# A helical minibinder against a bacterial DUF488 protein

The starting design was a 94-residue helical minibinder that laid its third helix across the target, a bacterial DUF488 domain-containing protein.

Target sequence: MKRTVYTIGSSTRSPKEFLQILKHYGVRCLIDVRRFPTSKIEHFRQERFKQILDAEGIKYIFLGTELGGYRKGGYETYMKKDDYLKGIDKLEKVAEGTASAIMCAERFPWRCHRRFISQTLKEKKWQVIHIIEKDKTWEGKVY

Starting design: MAEEIIKILENMSPEDFEEFKKGIREFVKSTGLSEETKEYYEDKLIDIAEQLFWYLQYAKDMGIDIEESFEELSKIAREFLEAKAELEELIENQ

Modelled complex:
């Protein structure tokens, strides 16, 4: 069976819009990969965000320590380190058991480090589906 | 110019793009800058180039006219040109 993981950006979405998108794709676990899980938008700050997800029965997992952006020397260099590889192992275990989406702030995957996480997952034979809008997804190709 | 780099990348195959990234790595490695500075600019330039290439592939896959996306593509292209200019200034001051 093909293993599938989604990606999504918080962007400027309202809580209602964001939850509707997650429900539309059947996402039951949100994996937050923001290095610093804060935002100018209150409902995307870690504590409030977890409360909103919990209220809708969606599990929240923070992997920003292992998989977050903003790495000295660049993210691609960081991808070679043990902490990154351990983060990928944790992500895979979660996503294999529960329909999951990895999340960072940018709406589009090419604007954030989830691009690189997606490449790693594709190399590990995951189908990675980028959620752009409620009814619009994109699957980048492995090259 | 932002438009020029967009046109160059738009017409690249994935294999062409891998060679383009290799060229960036070779150029940065040929400088006399510190290893830390080389790694930083190598990663930065490649990261921005990949963002632009991904967006172009997205537009092609989704049937989006490049002209509709030109403002956003230009923002990314300018980021690349700015990083390149920073690197060139460091080389000049070496």
């Amino acid at each position: 069976m093909k293993r599938t993981v989604y990606t999504i950006g918080s962007s400027t979405r309202s809580p209602k819009e964001f939850l509707q998108i997650l429900k539309h794709y059947g996402v039951r676990c949100l994996i937050d990969v923001r290095r610093f899980p804060t935002s100018k938008i209150e409902h995307f700050r870690q504590e409030r965000f977890k409360q909103i997800l919990d209220a809708e029965g969606i599990k929240y997992i923070f992997l920003g320590t292992e998989l977050g952006g903003y790495r000295k020397g660049g993210y691609e260099t960081y991808m070679k380190k043990d902490d990154y590889l351990k983060g990928i192992d944790k992500l895979e275990k979660v996503a294999e058991g529960t329909a999951s989406a990895i999340m960072c702030a940018e709406r589009f995957p090419w604007r954030c480090h989830r691009r690189f996480i997606s490449q790693t997952l594709k190399e590990k034979k995951w189908q990675v589906i980028h959620i752009i809008e409620k009814d619009k997804t994109w699957e980048g190709k492995v090259y | 110019m932002a438009e020029e780099i967009i046109k160059i990348l738009e017409n690249m195959s994935p294999e062409d793009f891998e060679e383009f990234k290799k060229g960036i790595r070779e150029f940065v490695k040929s400088t006399g800058l510190s290893e830390e500075t080389k790694e930083y600019y190598e990663d930065k330039l490649i990261d921005i180039a990949e963002q632009l290439f991904w967006y172009l592939q997205y537009a092609k896959d989704m049937g989006i006219d490049i002209e509709e996306s030109f403002e956003e593509l230009s923002k990314i292209a300018r980021e690349f040109l700015e990083a390149k200019a920073e690197l060139e200034e460091l080389i000049e001051n070496q």

The binder's W54, Y55 and Y58 gathered around the target's W110, with W54 and Y58 also reaching W138. Its D47 and E50 formed salt bridges with the target's R115, while Q51 and helix 4 residues I76 and E79 met R111. From helix 2, P14 rested on the target's Y143.

All structures and binding effects described here came from computation, with no measurement behind them. Each mutant was compared with the parent sequence, meaning the best design up to that point.

## Helix 3 and the target's C-terminal tail

E to I at position 42 scored about level with the parent sequence and was not kept. Neither side chain made steady contact with the target from this spot on helix 3.

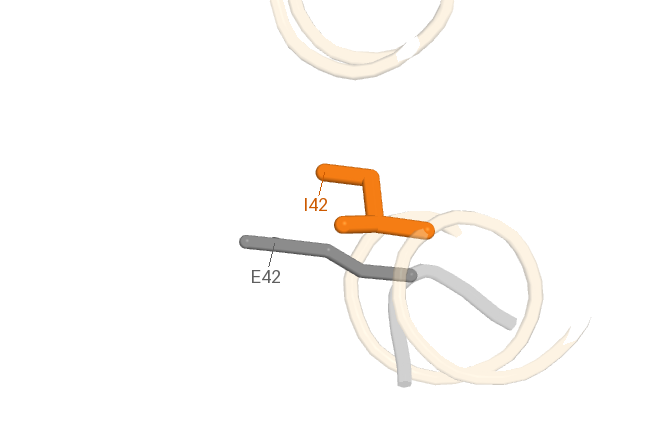
E to I at position 42, with the old side chain gray and the new one orange; target residues, blue in the close-ups, are too distant to appear here. Dashes in these pictures mark polar contacts in a single prediction; a bond that most other predictions lack is treated as absent in the text.

D to E at position 47, together with W to F at position 54, was computed to be unfavorable. D47 had held the target's R115, and W54 had spanned W110, R115, Q119, H130 and W138. The mutant could not be placed reliably. A longer acid might have misaligned the salt bridge, or a smaller ring covered too little surface.

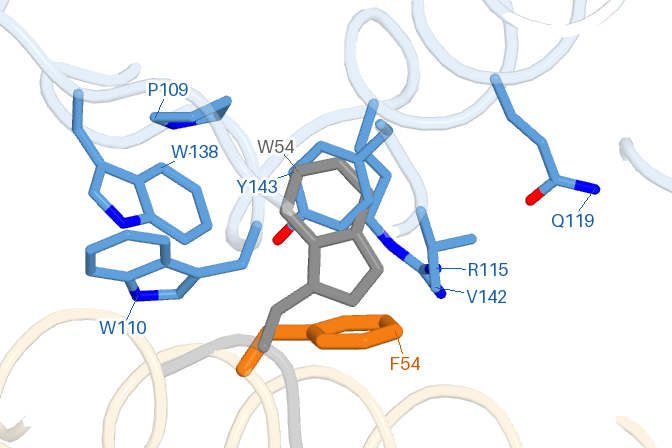
W to F at position 54, with target residues including W110, R115, Q119 and W138.

P to F at position 14, with E to W at position 79, scored far below the parent sequence. The binding pose became uncertain. Tryptophan could not reproduce E79's salt bridge to the target's R111, a plausible cost, though the change beside the target's Y143 may also have contributed.

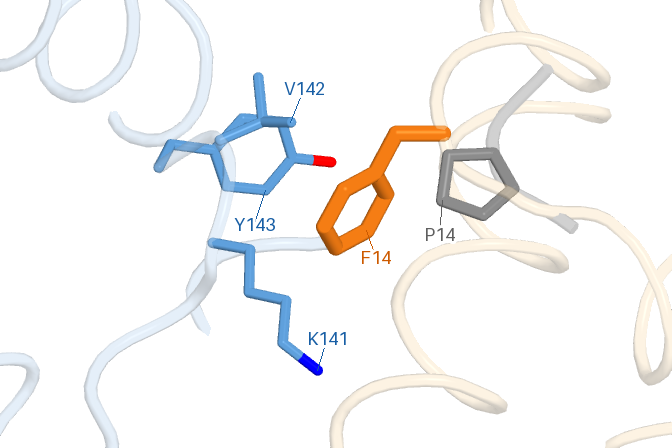
P to F at position 14, near the target's K141, V142 and Y143.

P to W at position 14, on its own, was superior by the score and gave a new parent sequence. Proline had touched only the target's Y143, whereas tryptophan lay against both Y143 and K141. Its broad ring probably covered more of this tail.

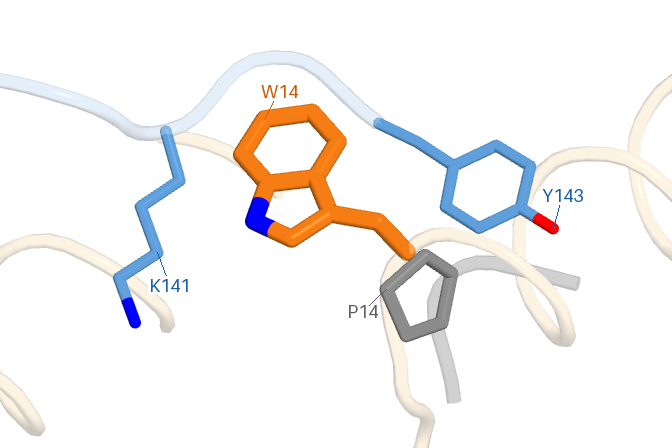
P to W at position 14, beside the target's K141 and Y143.

E to P at position 15, plus M to Q at position 62, was inferior by the score. Position 15 lost its contact with the target's Y143, and glutamine only grazed K136, T137 and W138, where methionine had packed against K136 and W138. Either loss could have mattered, as could proline's limited tolerance for helices.

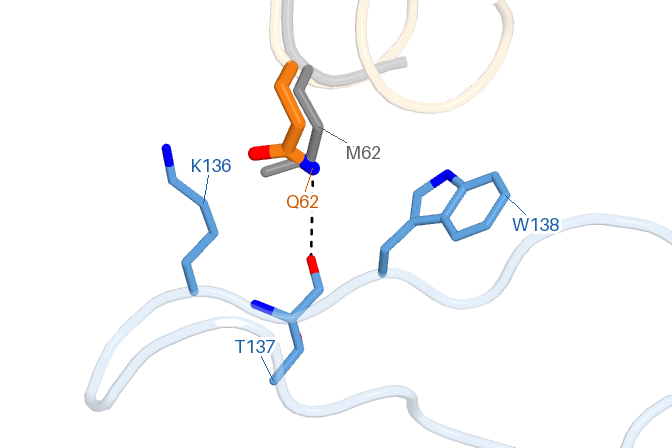
M to Q at position 62, with the target's K136, T137 and W138.

## Around the target's W110, R111 and R115

E to K at position 39, with Y to F at position 58, scored below the parent sequence. Lysine made a hydrogen bond to the target's T77, which glutamate had only brushed, and phenylalanine kept tyrosine's packing against W110, I132 and W138. These contacts did not explain the decline.

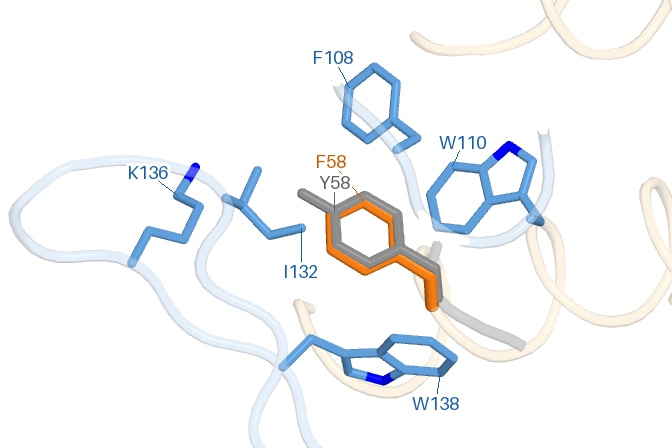
Y to F at position 58, among target residues including W110, I132 and W138.

I to L at position 76, combined with E to D at position 79, was computed to be unfavorable. Both helix 4 positions lost hold of the target's R111, one giving up packing and the other a salt bridge. Aspartate kept the charge but may have lacked the reach.

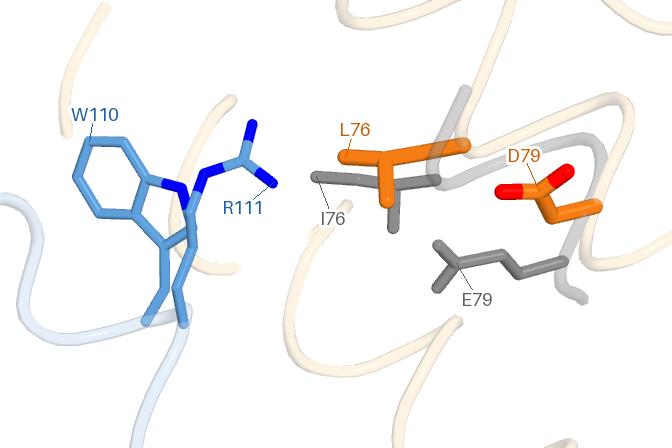
I to L at position 76 and E to D at position 79, with the target's W110 and R111.

D to M at position 47, alongside Q to I at position 51, scored far below the parent sequence. No dependable pose emerged. The two nonpolar side chains could supply neither D47's salt bridge to the target's R115 nor Q51's hydrogen bond to R111, probably leaving both arginines poorly partnered.

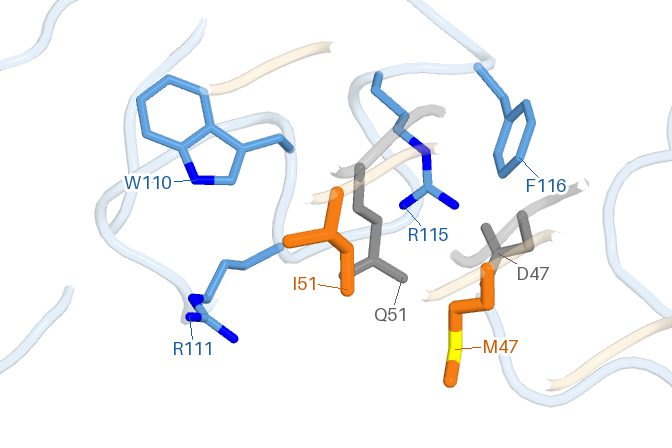
Q to I at position 51 and D to M at position 47, with the target's W110, R111, R115 and F116.

E to D at position 50, with E to Q at position 72, scored above the parent sequence, and both substitutions were kept. The shorter D50 preserved the salt bridge to the target's R115 without sitting close to its negatively charged E76. Reduced repulsion is a plausible explanation, although the binder's position 72, which had no steady contact before or after, could have contributed.

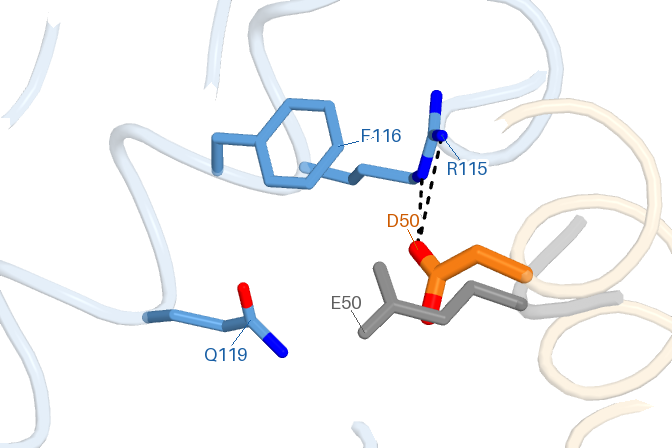
E to D at position 50, with the target's R115, F116 and Q119.

D to Q at position 47 was inferior by the score. A salt bridge and backbone hydrogen bond with the target's R115 gave way to a glancing contact. The binder's I76 and E79 also lost R111, and D50 came near the target's E76. This single substitution suggested that the aspartate helped seat the wider interface.

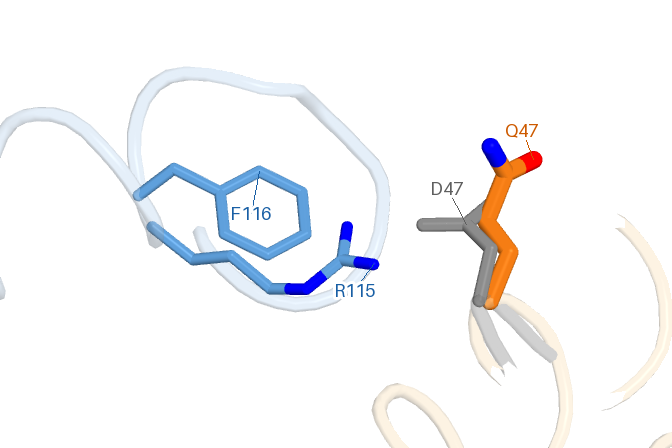
D to Q at position 47, beside the target's R115 and F116.

Q to E at position 51, paired with Y to I at position 55, was computed to be strongly unfavorable. Both original residues had packed against the target's W110, and Q51 had also hydrogen-bonded to R111. An acid near arginine might seem attractive, but the mutant's placement was too uncertain to show what either new side chain did.

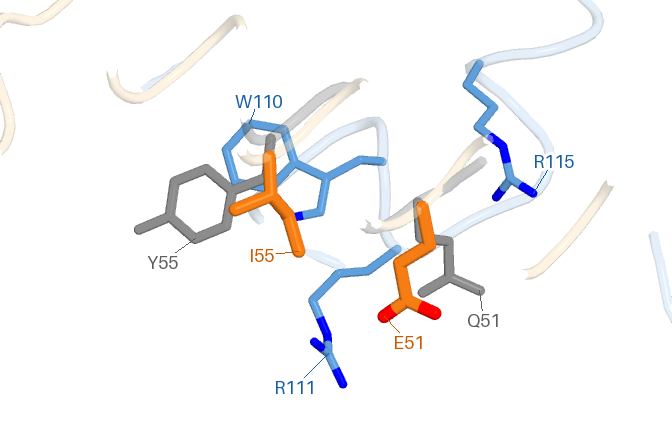
Q to E at position 51 and Y to I at position 55, with the target's W110, R111 and R115.

## The periphery and the target's glycine loop

F to Y at position 27 left the score essentially unchanged, and the parent sequence stayed. With or without the hydroxyl, this helix 2 residue had no steady target contact.

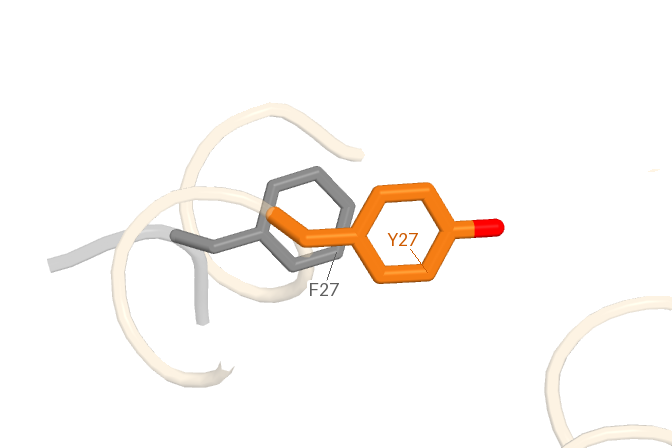
F to Y at position 27, with no target residue near enough to draw.

D to G at position 43 was computed to be roughly neutral and was not adopted. Aspartate had only skimmed the target's G73 and G74, and glycine still skimmed G73, so there was apparently little to lose.

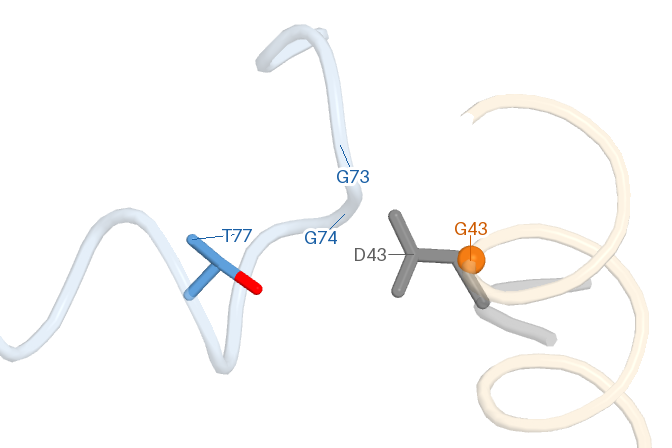
D to G at position 43, near the target's G73, G74 and T77.

## Packing against the target's W110 and R111

Y to F at position 55, with I to V at position 76, scored below the parent sequence. Phenylalanine still lay against the target's W110, but the smaller valine scarcely reached R111, and the binder's Q51 lost its packing on W110. Looser packing may have been the cost, though neither substitution could be singled out.

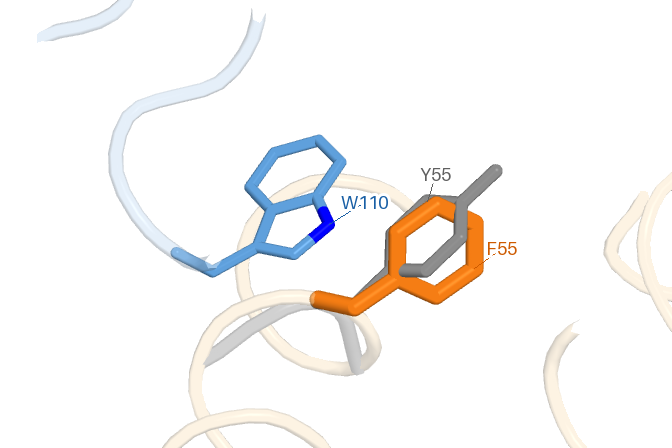
Y to F at position 55, beside the target's W110.

D to S at position 43, with I to W at position 76, scored about the same as the parent sequence and was set aside. Serine had no steady contact, and tryptophan only brushed the target's W110 and R111. The binder's W14 shifted from Y143 to G140 and K141, D50 gained packing on R115, and D47 and Q51 each lost some contact. Gains and losses may have balanced.

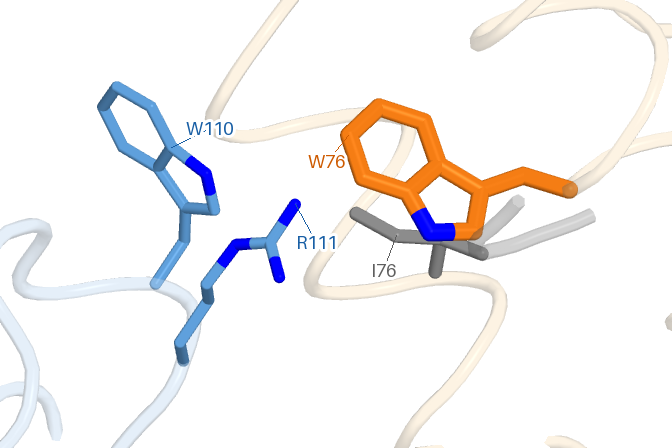
I to W at position 76, with the target's W110 and R111.

Y to L at position 55 was computed to be favorable and was carried forward. Leucine kept the packing against the target's W110, while the binder's Q72 newly packed against that tryptophan and hydrogen-bonded to it. The smaller side chain may have let helix 4 approach more closely.

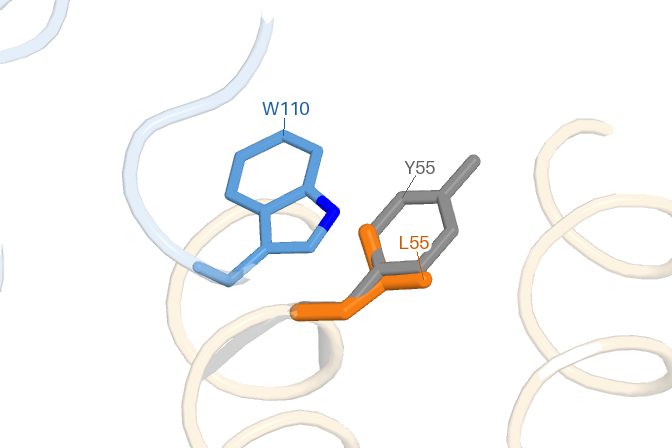
Y to L at position 55, against the target's W110.

## The target's E76 and the aromatic center

I to P at position 46, with D to T at position 65, was superior by the score, and this mutant became the parent sequence. Isoleucine had just grazed the target's E76, and neither new residue made steady contact. Elsewhere, the binder's R25 gained a salt bridge to E76 and D43 packed against G74, although E18 approached E76's like charge and Q72 lost W110. Proline may have adjusted helix 3, but its effect could not be separated from the loop substitution at 65.

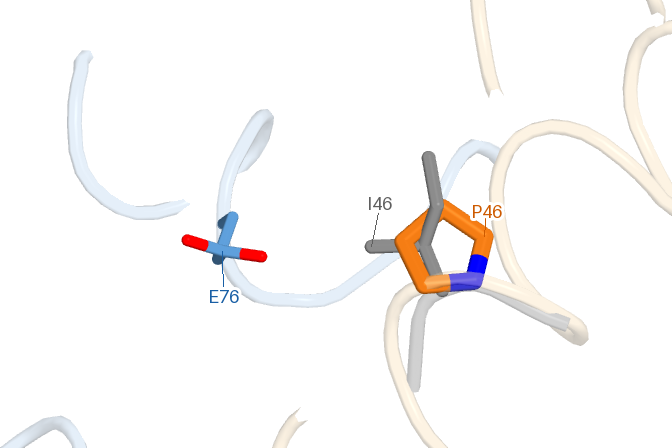
I to P at position 46, near the target's E76.

K to F at position 21, with Q to N at position 51, scored far below the parent sequence. Phenylalanine gave up K21's salt bridge to the target's E76. The shorter asparagine hydrogen-bonded to W110's backbone, replacing glutamine's packing on W110 and bond to R111. The binder's D50 also lost F116, and W14 slid from Y143 to K141. Either substitution could have unsettled the fit.

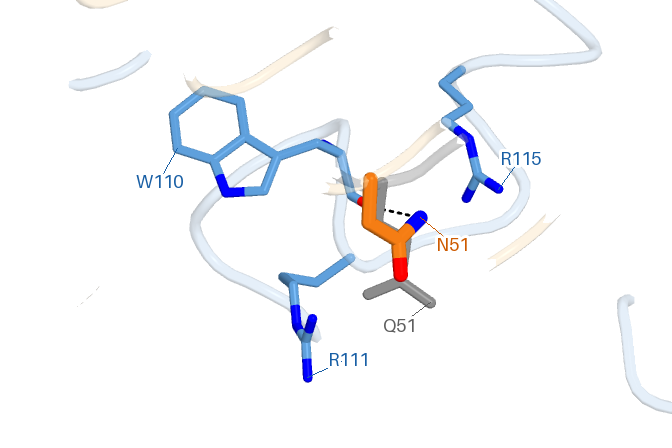
Q to N at position 51, with the target's W110, R111 and R115.

D to Y at position 43, with W to Q at position 54, was inferior by the score. Tyrosine kept contact with the target's G74 but not G73. Glutamine retained only W110 from tryptophan's spread across W110, R115, Q119 and W138, and the binder's K21 and R25 lost their salt bridges to E76. Since position 43 had tolerated other changes, the missing tryptophan was the likelier cause, though a bulky tyrosine was never tested alone.

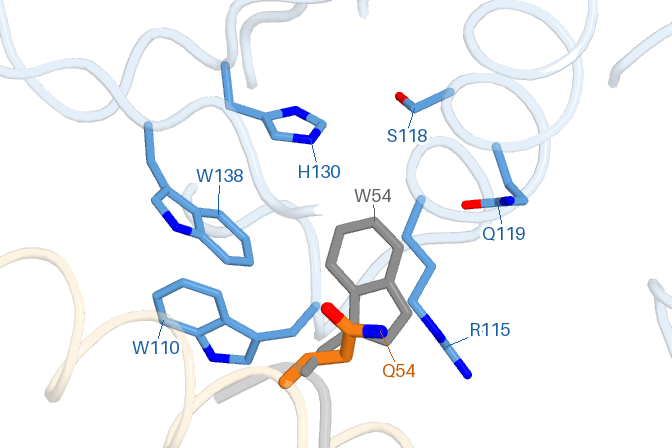
W to Q at position 54, among target residues including W110, R115, Q119 and W138.

## What this target wants from a binder

The best design carried W14, P46, D50, L55, T65 and Q72. It scored far above the starting design, and its interface was predicted with confidence.

Final design: MAEEIIKILENMSWEDFEEFKKGIREFVKSTGLSEETKEYYEDKLPDIADQLFWLLQYAKDMGITIEESFEQLSKIAREFLEAKAELEELIENQ

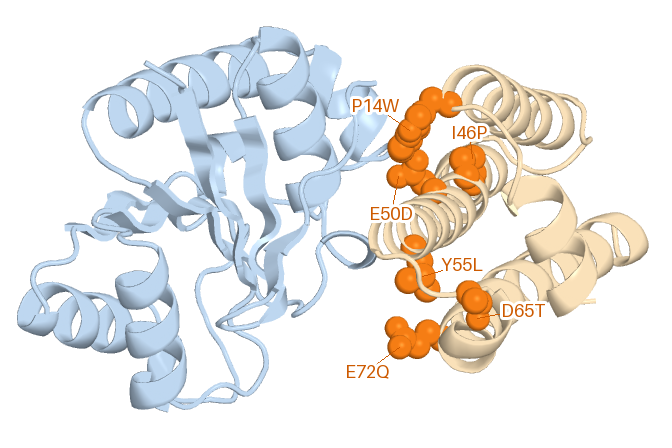
The final complex, with the target pale blue, the binder pale orange and side chains that differ from the start shown as orange spheres.

The predictions favored a hydrophobic center against the target's W110 and W138, built from the binder's W54, L55, Y58 and M62, with tryptophan at 14 covering the tail. Leucine outperformed tyrosine at 55, so larger was not always better.

Around that center, they favored short acids at binder positions 47 and 50 for the target's R115, and glutamine at 51 and glutamate at 79 for R111, with I76 packed alongside. The binder's K21 and R25 offered positive charge to the target's E76. Binder positions 27, 42 and 43 tolerated some change without gain.

The predictions argued against neutralizing D47, shrinking W54, or replacing Q51 or E79. Every mutant altered at 51 scored far below its parent sequence, but the evidence at 51, 54 and 79 came entirely from paired substitutions and is less direct than that for D47.